# Notebook: redesigning a nanobody against a Dabb family protein

The target is a Dabb family protein from Actinocrinis sp.

Target: MIRHIVMMKLKDGLGRDDPGVVAAADALTALGPALEPVRHWETHWCFGSRPVSNDFVLICDVDDEAALQAYLTDPEHRKVAAGLAEHFVLSVADFSYAA

Starting nanobody: QVQLVESGGGLVQAGGSLRLSCTASGRTSRILAVAWFRQAPGKERDRVSAIIIADGTAWYHDSVKGRFTISRDNAKNTVYLQMNSLKPEDTAVYYCAAYVSPGIEGSGQPEYWGQGTQVTVSS

Computed backbone of the complex, before any changes:
């Protein structure tokens, strides 16, 4: 199984309550249940205000590398990802694990 | 908070139809998506279909594509699952679940669940 983690940090000058930020975060939350390749889907607003702290996080699971590529290339995912990139700097971690 | 109530389950012969309803109450403006899950005895709970509330984008598990249709009536805060051409293997408890705008207490699981409704398909 592959765990896909996306950490998101707000761009300078944006707040968590900005309507565009909320809309982008909500679109990501709603995306998971409408996608075939994902197994587990979590989104969270993060606590902490250290320079290394992030603001929003996605954690999801996919079966294998083919499922990951299907997820990444899904047109609905691409739309949501573009909206996120307008408001957040994204950092990604993908790793294999035994379920 | 959000409460979900399913209805429409029952006993039906193979080839028959049922329509399940999931009606939401409480802070329903937080609801972003609704999914139907089913659980047969001794099996894990599996997602059958889902709909994004804002735009009506729907997803179907391969085992139900072409037979089941998910729809929404936002004025009634209700999501429907029309189940046609039912088979004995569709027998399960069906649950609706809501995905809501995340908060500090949010997990990544469907945050709110209905009590479930039994669907039994006899051969």

Every structure and outcome below is a prediction model's reading of the interface, not a laboratory result. Residues are numbered sequentially along each chain.

## CDR3 along the target's W41 to W45 strand

Round 1 tested G108Y. The binder's G108, in CDR3, lay near the target's W41, E42, T43 and H44 but made only slight contact. Scoring G108Y suggested unchanged predicted binding to the target, so the starting design remained the current lead. The new Y108 packed against H40 and E42, and the binder's A33 came to rest on A30. The extra aromatic surface apparently added little overall.

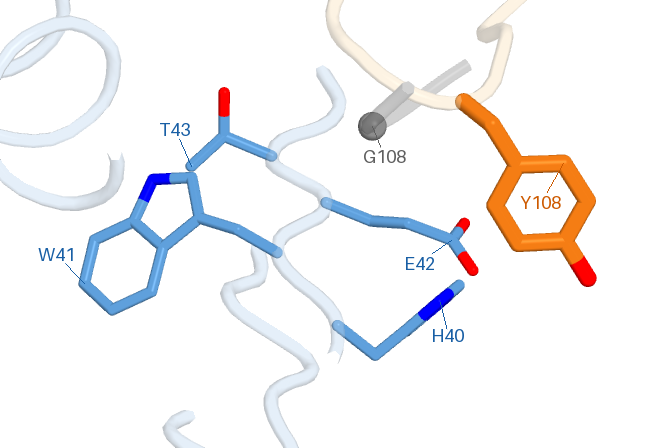
Close-up of G108Y, with the old side chain gray, the new one orange, and target residues H40, W41, E42 and T43 blue. The close-ups each come from a single predicted structure, whose polar contacts are dashed; only those that persist from model to model count as bonds in the text.

Round 2 combined W59Y + G106Y + G108A. In CDR2, W59 packed on A34 and E36; in CDR3, the backbone of G106 hydrogen-bonded to H44, while G108 made only slight strand contact. Note on this trio: predicted binding went down sharply, and the current lead stayed. The model gave no dependable placement for the variant, so its contacts can't explain the drop or divide the blame.

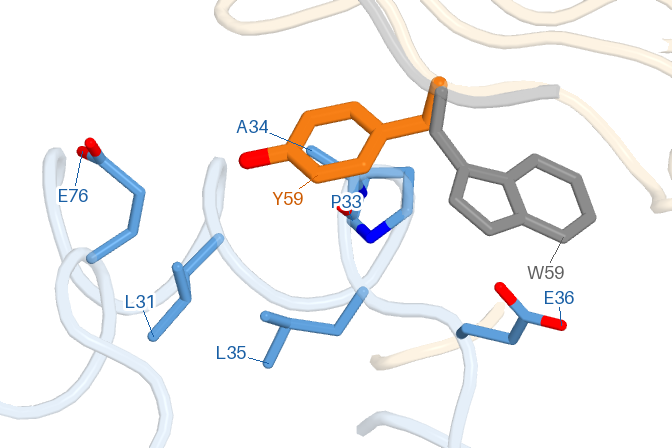
Close-up of W59Y, laid onto the earlier design's pose, near target residues L31, P33, A34, L35, E36 and E76.

Round 3 combined L32F + Y99I + S107D. L32, in CDR1, packed on D26 and T29; Y99 packed on P33; S107 lightly touched E42, T43 and H44. Where these three were made, predicted affinity slipped a long way, and the mutations were dropped. No trustworthy pose emerged. One possible contributor is S107D, which put a negative charge near the acidic E42.

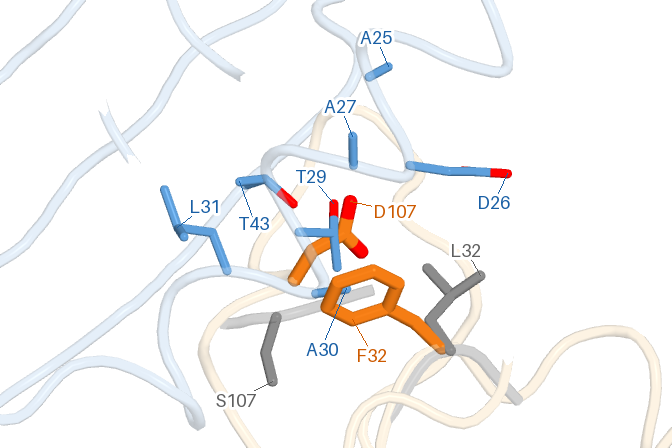
Close-up of L32F and S107D, laid onto the earlier design's pose, near target residues D26, T29, A30 and T43.

Round 4 changed one residue, S101H. The CDR3 serine had hydrogen-bonded to the target's D26. Scoring S101H suggested much poorer predicted binding, and the current lead was kept. The altered interface could not be modelled with confidence. Histidine is much larger than serine, and may not have fitted the space beside D26.

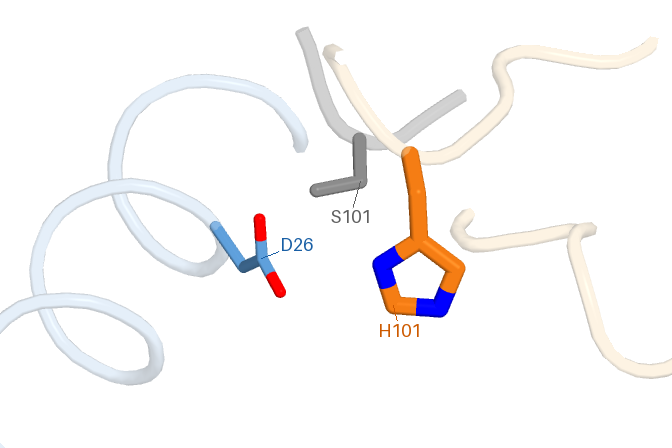
Close-up of S101H beside target residue D26.

Round 5 joined P102L + S107A + G108W, all in CDR3. P102 packed on T29, W45 and F56, whereas S107 and G108 only grazed the strand around T43 and H44. Note on this set: predicted binding went down by a large margin, leaving the current lead in place. With no reliable pose, the contacts offer no explanation, and the three effects can't be separated.

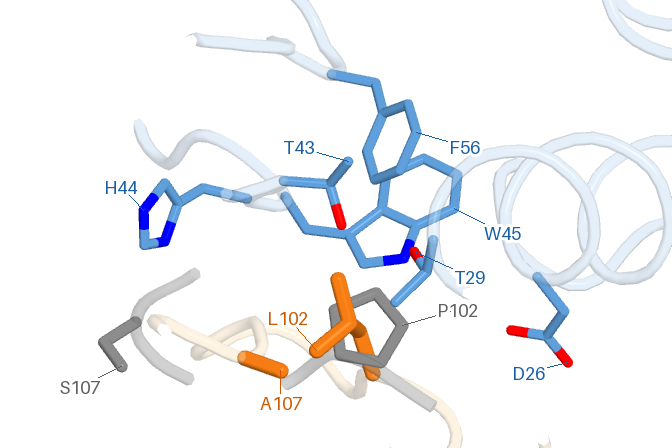
Close-up of P102L and S107A near target residues D26, T29, T43, H44, W45 and F56.

## CDR2 against the P33 to E36 loop

Round 6 combined W59Y + Y99F + G106Q. W59 packed on A34 and E36, Y99 packed on P33, and G106 supplied a backbone hydrogen bond to H44. Where the three were made, predicted affinity slipped plainly, and the current lead stood. The new contacts were left unresolved. Glutamine gave position 106 a side chain where glycine had none, which may have disturbed the loop, though the other two changes could equally be responsible.

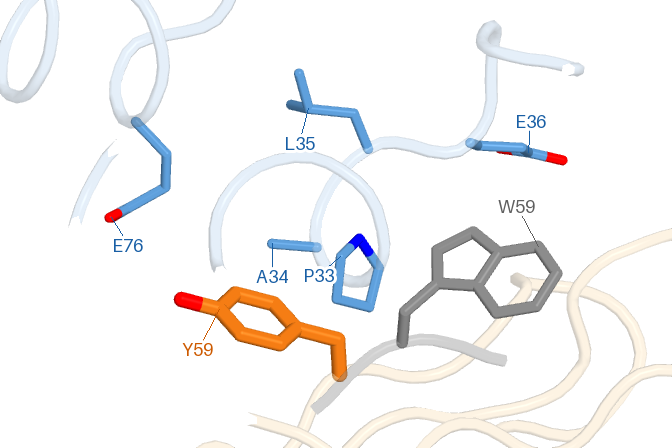
Close-up of W59Y near target residues P33, A34, L35, E36 and E76.

Round 7 was A50M alone. A50, in CDR2, packed its small side chain on the target's P33. Scoring A50M suggested far poorer predicted binding, so alanine stayed. The model settled on no convincing arrangement. Since this mutation stood alone, the loss belongs to it; the longer methionine was probably too bulky for the spot.

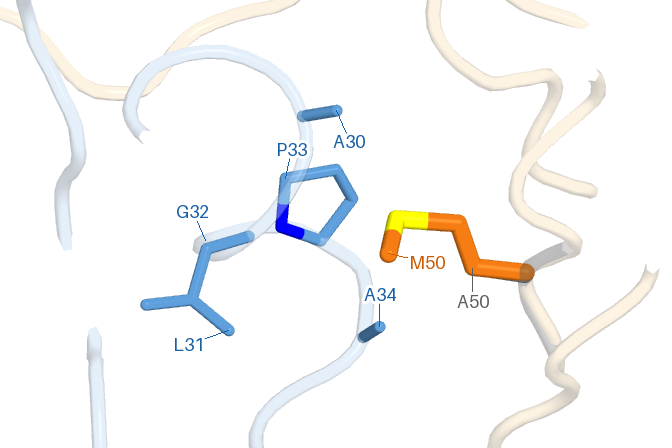
Close-up of A50M, laid onto the earlier design's pose, near target residues A30, L31, G32, P33 and A34.

Round 8 combined L32V + A50Y + S107Q. L32 packed on D26 and T29, A50 on P33, and S107 lay lightly against E42, T43 and H44. Note on this trio: predicted binding went down, and it was not carried forward. Its pose was too uncertain to read. A50Y again put bulk where alanine had been, a plausible but unisolated cause.

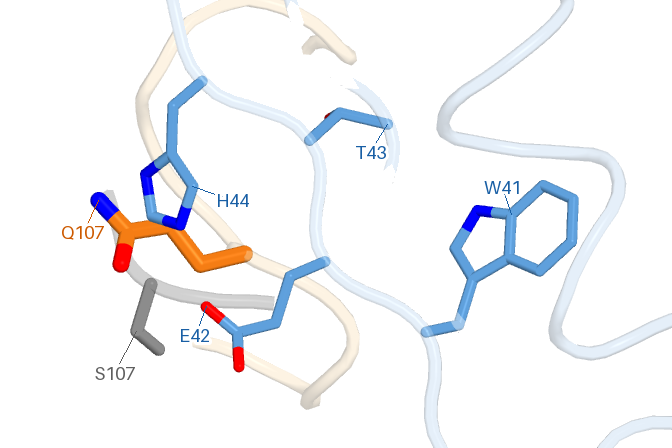
Close-up of S107Q, laid onto the earlier design's pose, near target residues W41, E42, T43 and H44.

Round 9 combined L32R + I52T + S107R. L32 packed on D26 and T29, the CDR2 residue I52 packed on A30 and A34, and S107 made slight strand contact. Where these were made, predicted affinity slipped severely, and the current lead held. Again there was no pose to rely on. Replacing leucine with charged arginine may have cost nonpolar packing on T29, but no single mutation can be blamed.

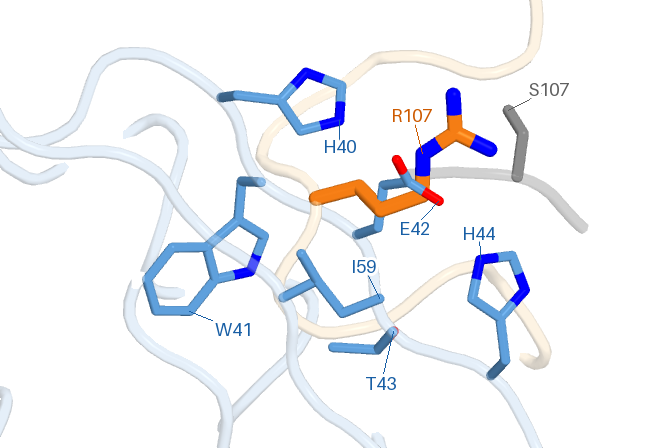
Close-up of S107R, laid onto the earlier design's pose, near target residues H40, W41, E42, T43, H44 and I59.

## CDR2 position 52 beside the A30 helix

Round 10 tested I52R alone. I52 had packed on the target's A30 and A34. Scoring I52R suggested better predicted binding, and it became the current lead. R52 still packed on A30 and formed a salt bridge with E76, while the side chain of the binder's R47 gained a hydrogen bond to the backbone of V38. The likely benefit is arginine's positive charge meeting the acidic E76.

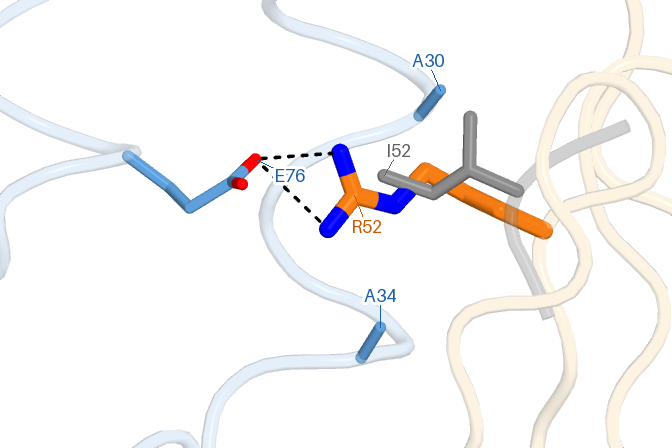
Close-up of I52R near target residues A30, A34 and E76.

## CDR3 around W45, with CDR2 alongside

Round 11 combined P102Y + Q109N + E111A. P102 packed on T29, W45 and F56; Q109 now packed on T29; E111 had no steady target contact. Note on this set: predicted binding went up, and all three mutations were carried forward. Y102 packed on W45 and made a backbone hydrogen bond to it. N109 kept T29 and paired backbone to backbone with T43, as S107 did with W45. R52 also reached the backbone of L31, and Y99 packed on T29. Tyrosine's aromatic ring probably suited W45, but the trio was not separated.

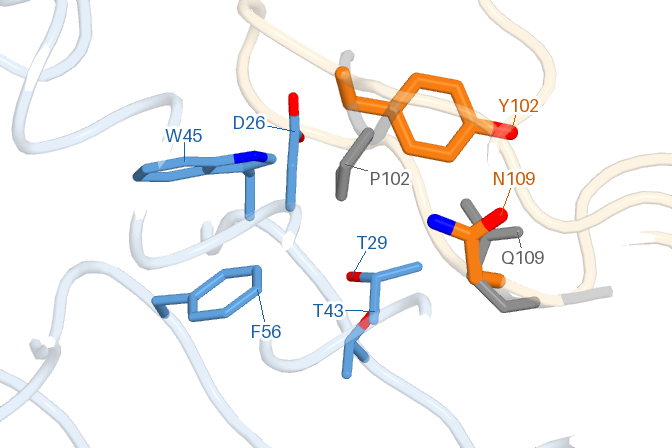
Close-up of P102Y and Q109N near target residues D26, T29, T43, W45 and F56.

Round 12 combined A54K + I104T + E105D. A54, in CDR2, had no steady contact; I104 touched W45 lightly, and E105 lay loosely near R16 and the W45 to G48 stretch. Where these were made, predicted affinity slipped, and the current lead remained. T104 gained packing on R16 and W45, a backbone hydrogen bond to R16 and a side-chain one to D17. K54 still touched nothing steadily, and D105 only skimmed R16 and F47. Y102 and P110 gained contact with H44, but R52 lost its hydrogen bonds to the A30 and L31 backbone, and Y99 lost T29. Those losses may have outweighed the gains.

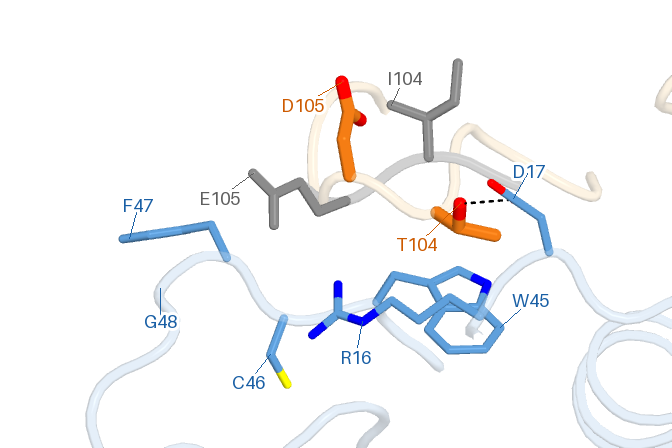
Close-up of I104T and E105D near target residues R16, D17, W45, C46, F47 and G48.

Round 13 combined R52H + W59Y + E105W. R52 held the A30 and L31 backbone and E76; W59 packed on A34, L35 and E36 and hydrogen-bonded to E36; E105 made only loose contact. Scoring this trio suggested far poorer predicted binding, and it was set aside. The binder sat in a different pose, with H52 and Y59 both around D17 and P19 and W105 just grazing K79. Histidine carries less positive charge than arginine under ordinary conditions, which may have weakened the hold on E76.

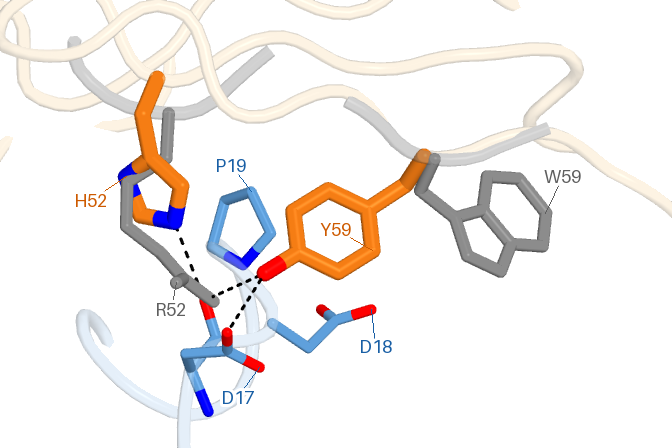
Close-up of R52H and W59Y, with the old binder laid onto the new pose, near target residues D17, D18 and P19.

Round 14 combined R52I + Y102S + G106S. R52 held E76 and the A30 and L31 backbone, Y102 packed on W45, and G106 paired backbone to backbone with W45. Note on this set: predicted binding went down heavily, and the current lead stood. I52 packed on A34, while S102 and S106 made only faint contact with W45 and H44. Losing both arginine's charge and tyrosine's ring probably hurt, in shares unknown.

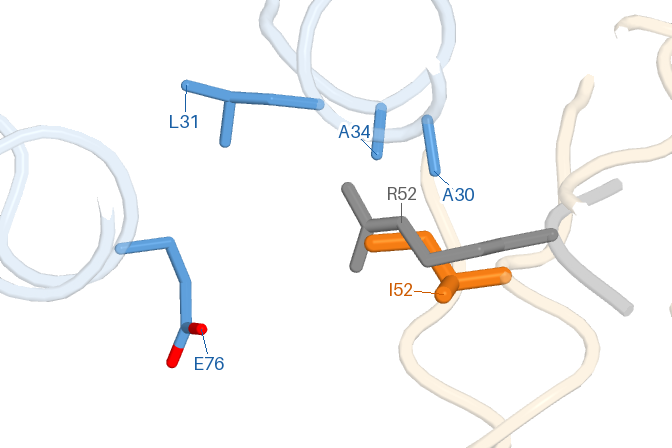
Close-up of R52I near target residues A30, L31, A34 and E76.

Round 15 combined R52I + I104P + E105D. R52 held the same three target residues, I104 brushed W45, and E105 stayed loose near R16 and W45. Where these were made, predicted affinity slipped drastically, and none was kept. P104 packed on R16 and W45, and I52 on A34, but D105 had no steady contact. Y99 and N109 lost T29, and S107 lost its backbone pairing with W45. Isoleucine cannot replace arginine's salt bridge, a likely part of the loss.

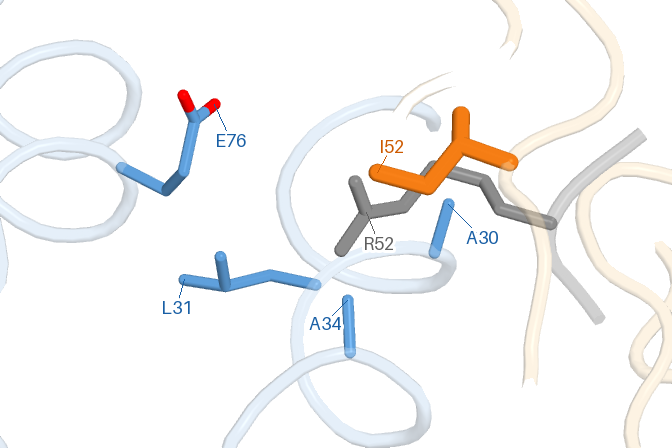
Close-up of R52I, in the variant with I104P and E105D, near target residues A30, L31, A34 and E76.

Round 16 combined L32Q + T57I + Y99P. L32 packed on D26 and T29, T57 in CDR2 lightly met A34, and Y99 packed on T29 and P33. Scoring this trio suggested much poorer predicted binding, so the current lead was retained. No firm pose was found. Y99P removed an aromatic ring from the T29 and P33 surface, one possible cause among three.

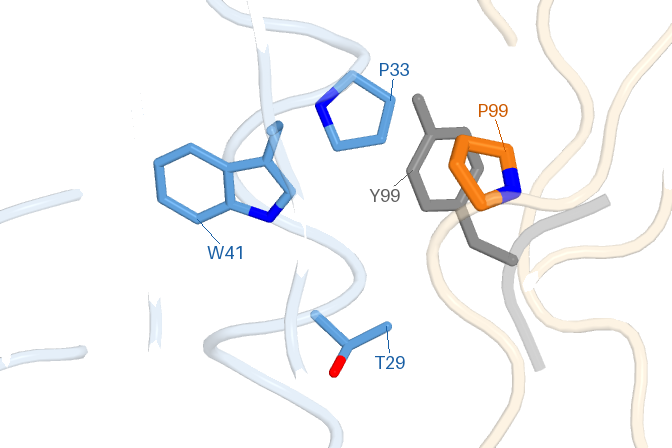
Close-up of Y99P, laid onto the earlier design's pose, near target residues T29, P33 and W41.

Round 17 combined L32V + Y102M + I104N. L32 packed on D26 and T29, Y102 packed on and hydrogen-bonded to W45, and I104 met W45 lightly. Note on this set: predicted binding went down by a wide margin, and the mutations were discarded. V32 kept D26 and T29 and added A30, yet the pose shifted, M102 and N104 had only weak contact, and R52 lost its backbone hydrogen bonds. Loss of the aromatic ring at 102 may have contributed.

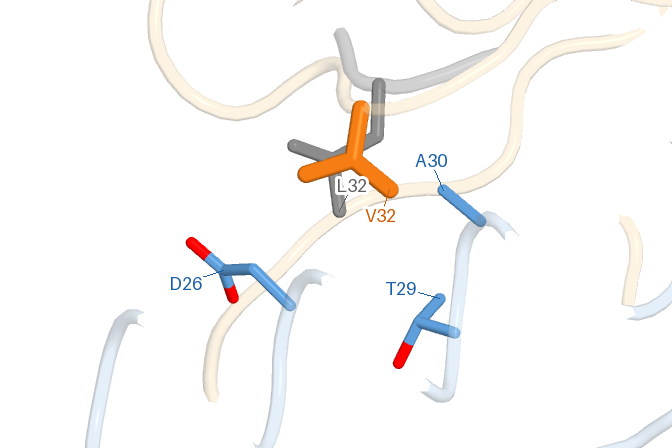
Close-up of L32V near target residues D26, T29 and A30.

Round 18 combined R52I + Y102P + N109Q. R52 held E76 and the A30 and L31 backbone, Y102 engaged W45, and N109 packed on T29 and paired with T43 through its backbone. Where these were made, predicted affinity slipped, and the current lead was unchanged. I52 packed on A34 and P102 still packed on W45, but Q109 lost steady contact, as did Y99 with T29. The missing charge at 52 is again a plausible contributor.

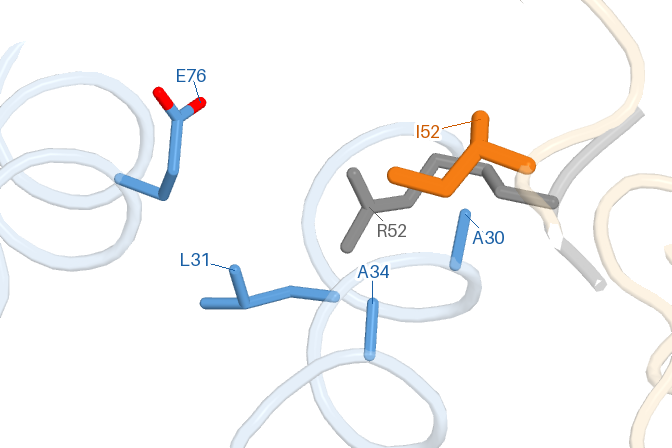
Close-up of R52I, in the variant with Y102P and N109Q, near target residues A30, L31, A34 and E76.

Round 19 combined I104T + E105D + G106P. I104 and E105 made only loose contacts around W45, while G106 paired backbone to backbone with it. Scoring this trio suggested better predicted binding, and it became the current lead. None of the three new residues held a steady target contact, so direct contacts don't explain the gain. Proline's rigidity may have steadied the loop, but that was not isolated.

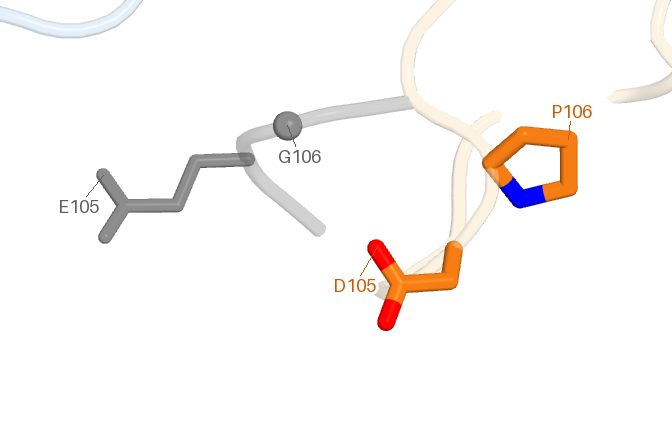
Close-up of E105D and G106P, with the old binder laid onto the new pose and no target residue close enough to be drawn.

The round 19 design finished as the overall best, predicted to bind far better than the start: QVQLVESGGGLVQAGGSLRLSCTASGRTSRILAVAWFRQAPGKERDRVSAIRIADGTAWYHDSVKGRFTISRDNAKNTVYLQMNSLKPEDTAVYYCAAYVSYGTDPSGNPAYWGQGTQVTVSS

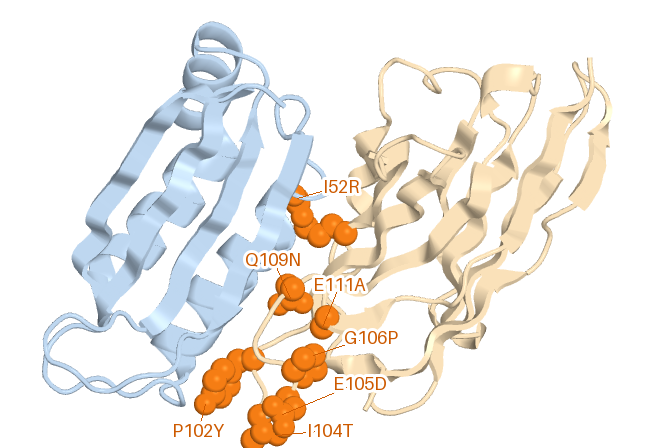
The whole final complex, with the target pale blue, the binder pale orange, and the side chains that differ from the start shown as orange spheres.

## What this target wants from a binder

The predictions favor a positive charge at position 52, long enough to reach E76 while holding the A30 and L31 backbone. I52R gained on its own, and every later variant without that arginine fell, though always in company. Position 50 favors a small side chain against P33: A50M alone was heavily penalized. S101 is best left small and polar beside D26, as S101H alone also fell sharply.

Other lessons are less certain. An aromatic residue at 102 appears to suit the area around W45; in the final model Y102 also packs on R16, D17 and V22. Keeping L32 on D26 and T29, Y99 on T29 and P33, and W59 on A34 to E36 looks prudent, but their replacements were never tested alone. N109 supports T29 and T43, and S107 pairs with W45.

Position 108 tolerated tyrosine without benefit. I104T and E105D appeared in both a losing and a winning set, so their value depends on their partners or is small. The predictions advise against bulk at 50 or 101, loss of the charge at 52, and added negative charge near E36, E42 or E76.